The target is a phage related protein from Bacillota.

Target sequence: MNVLERLKVELSHKDYFTDDEYTMYLTENSLNATDIYDKATMQRNLLLTVIDILGALSNDVDMMRKVEDTTANMSISECAKYLEQRIERIKDKIATLPDPDDTGEDSNVFMLFTSDR

Starting minibinder: SEEERNRRESEAYIELFLDIIAASAMFKRHGAPDELLQKVEELEEMLKSGKASIEEIRRMLRNIQRQFYRELRARKQ

Every structure here, and the effect of every mutation, is inferred by computation rather than measured.

## Round 1: L18I

Problem: Would L18I hurt the binder's grip on the target?

Solution: No, it is predicted to improve it. In binder helix 1, Leu18 packs against target Tyr82 and Leu83. Isoleucine keeps both and adds target Leu57 and Cys79, so its branching probably suits this hydrophobic patch better. Binder Glu15 also trades packing on target Lys14 for packing and a hydrogen bond with target Tyr82. L18I enters the running best.

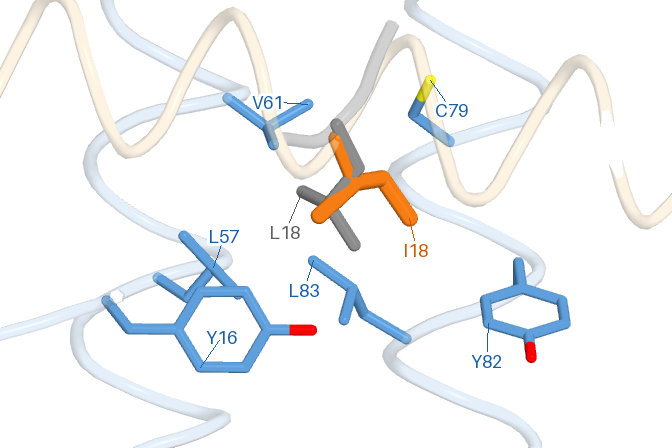
L18I, with the old side chain gray, the new one orange, and target residues including Leu57, Cys79, Tyr82 and Leu83 blue. The close-ups each come from a single predicted structure, whose polar contacts are dashed; the text follows the consensus of the predictions, so the two can differ.

## Round 2: K48Q and Q65R

Problem: Would K48Q with Q65R likely compromise the binder's hold?

Solution: Unlikely; the modelled hold tightens. In helix 2, binder position 48 gives up a salt bridge to target Glu68 and just grazes target Ala72. In helix 3, Arg65 packs against target Asp15, which glutamine only brushed. A longer, positive side chain plausibly suits that acidic loop residue, but neither mutation can take sole credit. Both carry forward.

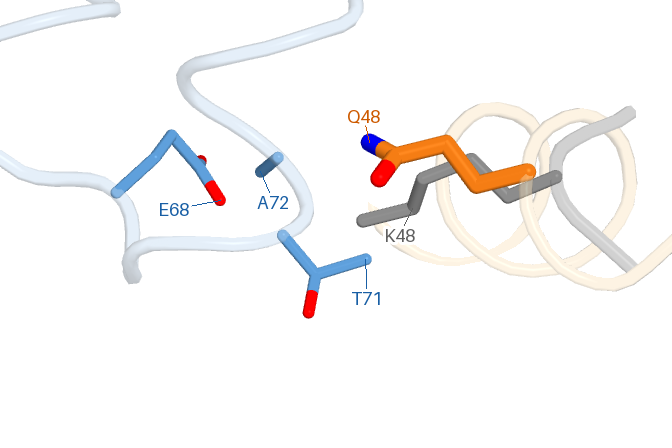
K48Q near target Glu68, Thr71 and Ala72.

## Round 3: F17M

Problem: Consider F17M. Does it raise, lower or preserve binding?

Solution: It roughly preserves predicted binding. Binder Phe17, in helix 1, lies against target Ser75, Ile76 and Cys79. Methionine keeps only Cys79, while binder Tyr13 picks up Ser75, perhaps compensating. The running best keeps phenylalanine.

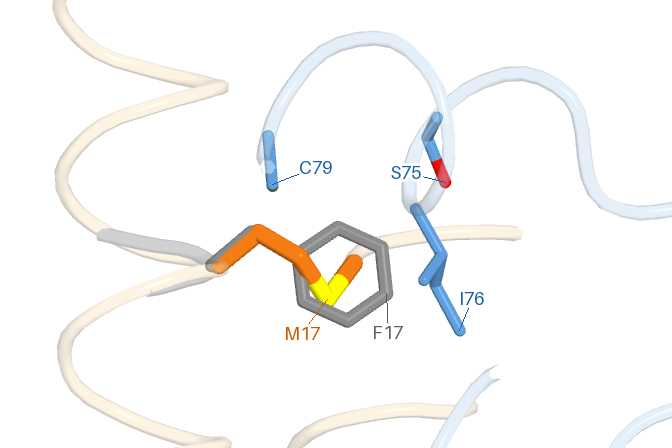
F17M beside target Ser75, Ile76 and Cys79.

## Round 4: M26R and Y69H

Problem: Would M26R with Y69H hurt the grip?

Solution: Yes, predicted binding weakens sharply. In binder helix 1, Met26 packs on target Phe17 and Thr18, and arginine keeps only Phe17. In helix 3, binder Tyr69 packs against and hydrogen-bonds to target Asp15, which histidine scarcely reaches. Either loss along this target loop could be responsible. Both mutations are dropped.

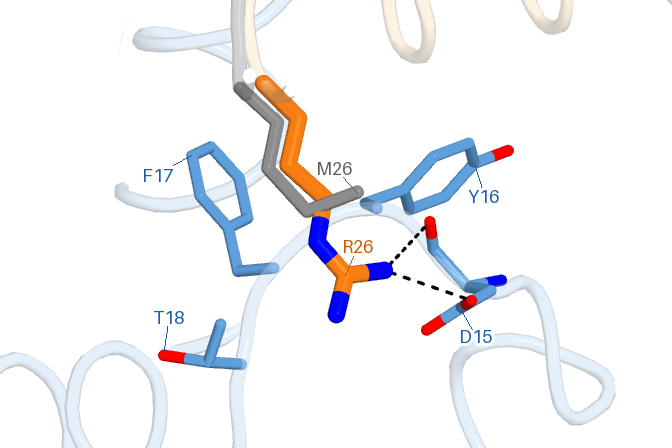
M26R beside the target loop from Asp15 to Thr18.

## Round 5: S10R

Problem: Would S10R likely compromise the hold?

Solution: Unlikely; the hold is expected to tighten. Binder Ser10, in helix 1, has no stable contact with the target. Arginine forms a salt bridge with target Glu78, apparently supplying the reach and charge that serine lacks. S10R joins the running best.

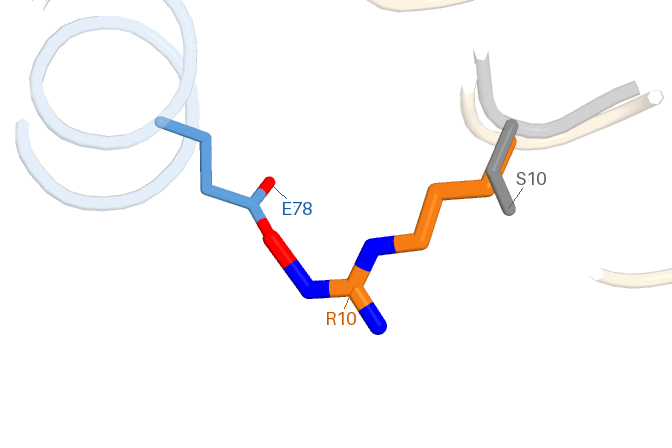
S10R and target Glu78.

## Round 6: M26R

Problem: Consider M26R alone. Does it raise, lower or preserve binding?

Solution: It greatly lowers predicted binding. Arginine keeps target Phe17, and gains a salt bridge to target Glu21 and a hydrogen bond to the target's Tyr16 backbone. But it loses target Thr18, and binder Asp19, Ala22 and Arg29 lose their packing on target Lys14, Tyr16 and Phe17, respectively. The new polar bonds seemingly cannot replace a snug fit along this loop, and M26R could by itself account for round 4. Met26 stays.

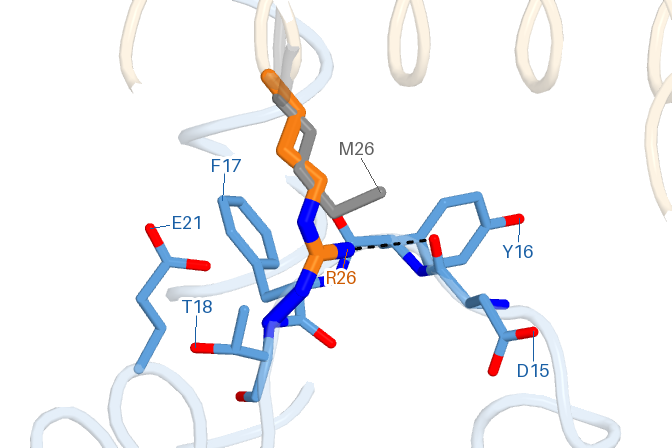
M26R with target Tyr16, Phe17, Thr18 and Glu21.

## Round 7: E45R

Problem: Would E45R hurt the grip?

Solution: No, predicted binding holds about steady. Neither glutamate nor arginine at this site in binder helix 2 makes lasting contact with the target, which probably explains why reversing the charge matters so little. The running best is unchanged.

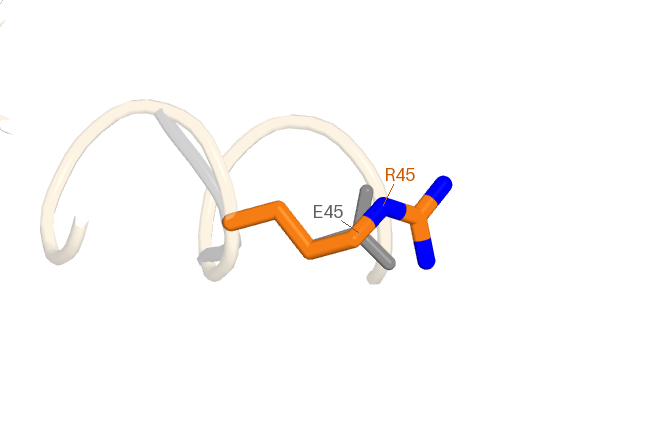
E45R, with no target residue close enough to draw.

## Round 8: S24Y

Problem: Would S24Y likely compromise the hold?

Solution: Unlikely; the modelled hold stays about the same. Binder Ser24, in helix 1, makes no steady contact, and tyrosine merely skims target Met64. The ring presumably buries too little surface to help. Serine stays.

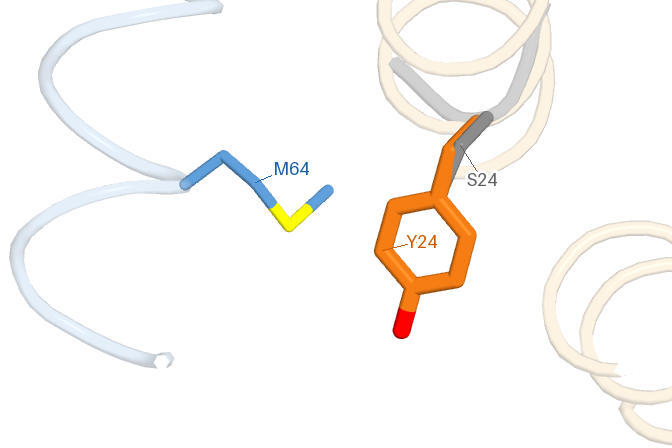
S24Y near target Met64.

## Round 9: F17M and D19M

Problem: Consider F17M with D19M. Does the pair raise, lower or preserve binding?

Solution: It lowers predicted binding. Binder Met17 again keeps only target Cys79. Nearby in helix 1, binder Asp19 packs on target Lys14 and forms a salt bridge with it; methionine packs on target Lys14 and Tyr16 but has no charge to pair. Since F17M was tolerated earlier, the lost bridge is the likelier cause. Neither mutation is kept.

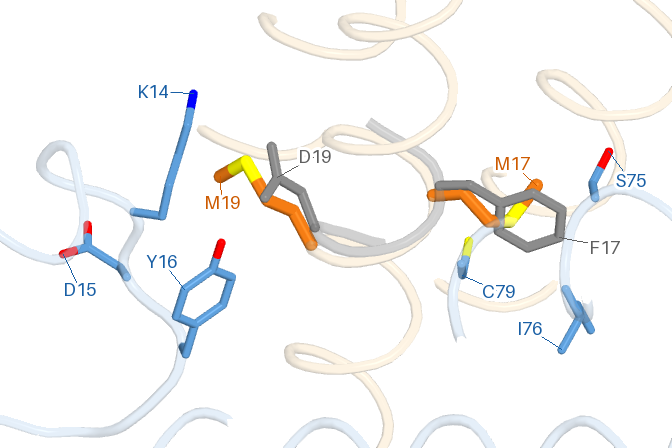
F17M and D19M with target Lys14, Tyr16, Ser75, Ile76 and Cys79.

## Round 10: E44R

Problem: Would E44R hurt the grip?

Solution: No, binding is expected to hold about level. Binder Glu44, in helix 2, sits near the like-charged target Glu68. Arginine removes that repulsion and packs on target Met64, but salt bridges vanish between binder Arg29 and target Asp60, and between binder Lys76 and target Asp20. Gains and losses may cancel. Glu44 remains.

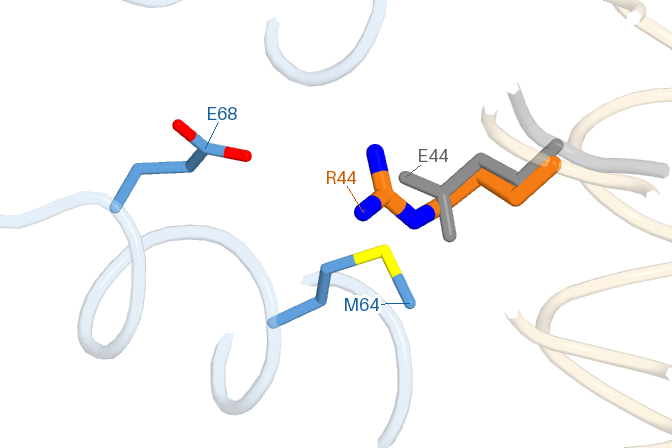
E44R near target Met64 and Glu68.

## Round 11: I21H

Problem: Would I21H likely compromise the hold?

Solution: Yes, severely, by the prediction. Binder Ile21, in helix 1, nestles against target Asp60, Val61 and Met64, whereas histidine retains only Met64. Binder Ile18 also loses target Leu57, and binder Ala25 and Arg29 lose target Asp60. A flat, polar ring seems a poor fit for this largely nonpolar spot. Ile21 stays.

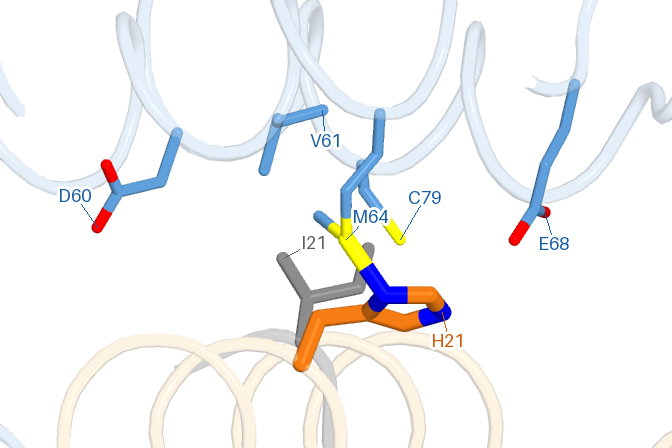
I21H with target Asp60, Val61 and Met64.

## Round 12: R65L and Y69F

Problem: Consider R65L with Y69F. Does the pair raise, lower or preserve binding?

Solution: It lowers predicted binding drastically. In the running best's helix 3, Arg65 packs on target Asp15, while Tyr69 now only brushes target Asp15, Phe17 and Thr18. The variant cannot be placed reliably on the target, so there are no new contacts to interpret. Removing both a charge and a hydroxyl beside an aspartate may be costly. Both mutations are discarded.

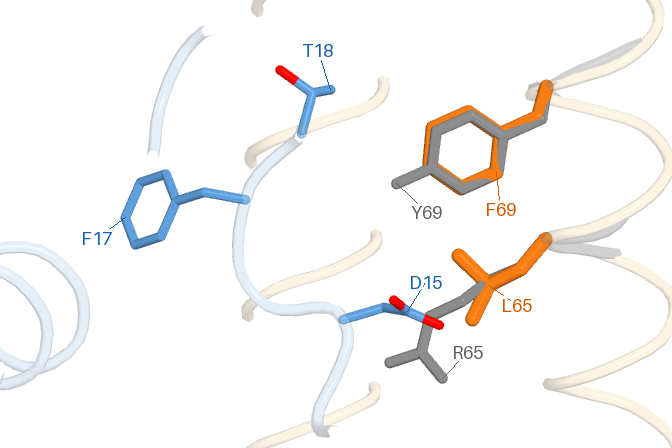
R65L and Y69F, laid onto the earlier design's pose, near target Asp15, Phe17 and Thr18.

## Round 13: R65S

Problem: Would R65S hurt the grip?

Solution: Yes, predicted binding weakens. Binder Arg65 rests against target Asp15, while the short, neutral serine makes no lasting contact. This suggests that arginine's reach, its charge or both are useful here. Arg65 is retained.

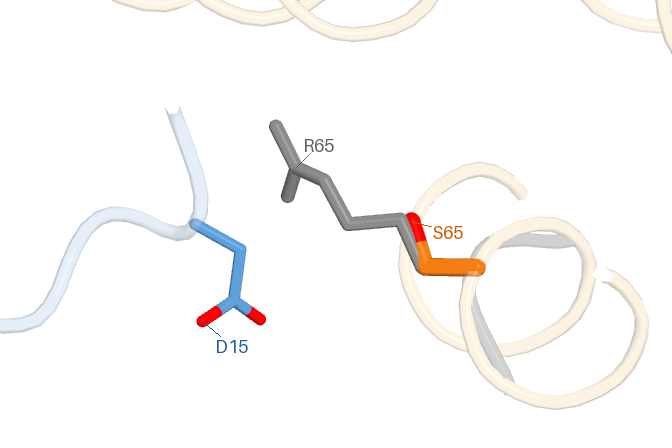
R65S and target Asp15.

## Round 14: I18K

Problem: Would I18K likely compromise the hold?

Solution: Yes, the modelled hold becomes far weaker. Binder Ile18 sits among target Leu57, Cys79, Tyr82 and Leu83, and with lysine no trustworthy binding arrangement emerges. Burying a charge in a patch that accepts leucine and isoleucine is the probable penalty. Ile18 stays.

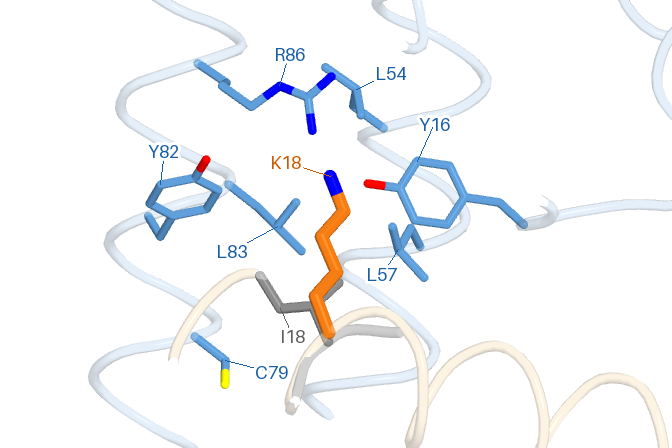
I18K, laid onto the earlier design's pose, among target Leu57, Cys79, Tyr82 and Leu83.

## Round 15: Y69L

Problem: Consider Y69L. Does it raise, lower or preserve binding?

Solution: It lowers predicted binding. Binder Tyr69 lightly touches target Asp15, Phe17 and Thr18, while leucine packs on Asp15 alone. Binder Arg65 gains a hydrogen bond to the target's Lys14 backbone, but binder Ile18 loses target Leu57. These mixed changes do not clearly explain the drop. Tyr69 remains.

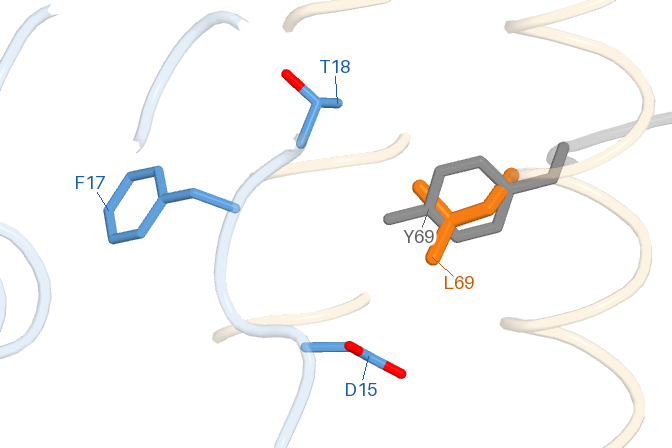
Y69L beside target Asp15, Phe17 and Thr18.

## Round 16: I21Q

Problem: Would I21Q hurt the grip?

Solution: Yes, predicted binding falls steeply. Like histidine, glutamine at binder position 21 keeps target Met64 but loses target Asp60 and Val61. Polar side chains of different shapes fare alike, suggesting a need for isoleucine's compact hydrophobic bulk. The running best stands.

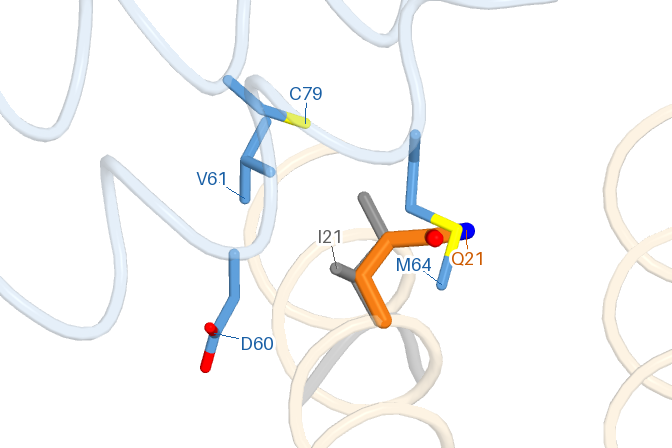
I21Q with target Asp60, Val61 and Met64.

## Round 17: D19M and N63E

Problem: Would D19M with N63E likely compromise the hold?

Solution: Yes, the hold is predicted to loosen. Binder Met19 still packs on target Lys14 but loses aspartate's salt bridge. Binder position 63, in helix 3, has no steady contact before or after, and binder Arg65 gains a salt bridge to target Asp15. The echo of round 9 points toward D19M, though it is never tried alone. Neither mutation carries forward.

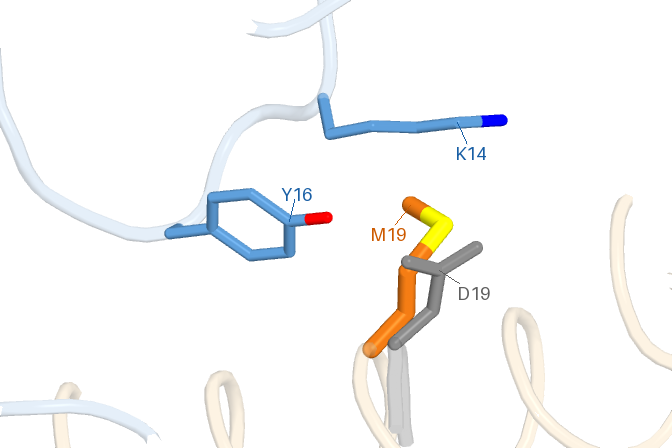
D19M near target Lys14 and Tyr16.

## What this target wants

The overall best is the round 5 design, carrying S10R, L18I, K48Q and Q65R. It is predicted to bind far better than the start, with a confidently modelled interface.

Final sequence: SEEERNRREREAYIELFIDIIAASAMFKRHGAPDELLQKVEELEEMLQSGKASIEEIRRMLRNIRRQFYRELRARKQ

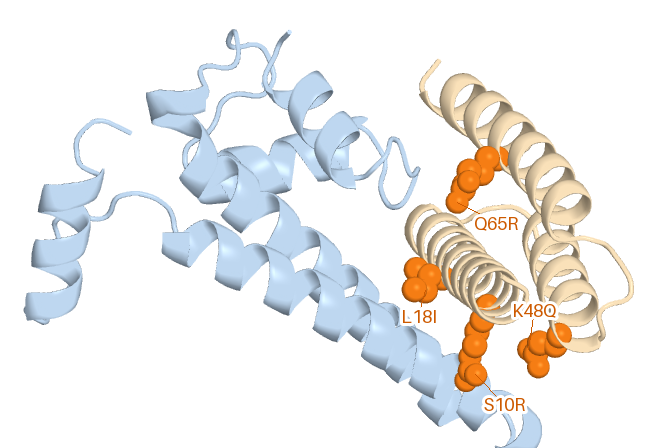
The final complex, with the target pale blue, the binder pale orange and side chains that differ from the start as orange spheres.

The predictions favor a hydrophobic center on binder helix 1: Ile18 against target Leu57, Cys79, Tyr82 and Leu83, Ile21 against target Val61 and Met64, and Met26 against target Phe17 and Thr18. Around it they favor complementary charges, with binder Arg10 facing target Glu78, binder Arg65 facing target Asp15 and, less certainly, binder Asp19 facing target Lys14. Tyrosine is preferred at binder position 69, for reasons the contacts leave unclear.

Binder positions 17, 24, 44 and 45 tolerate the single mutations tried, with no clear predicted gain. The predictions argue most strongly against lysine at binder position 18, polar side chains at 21, arginine at 26, and making 65 and 69 nonpolar together. On this target, a new salt bridge looks most useful when it leaves the existing packing intact.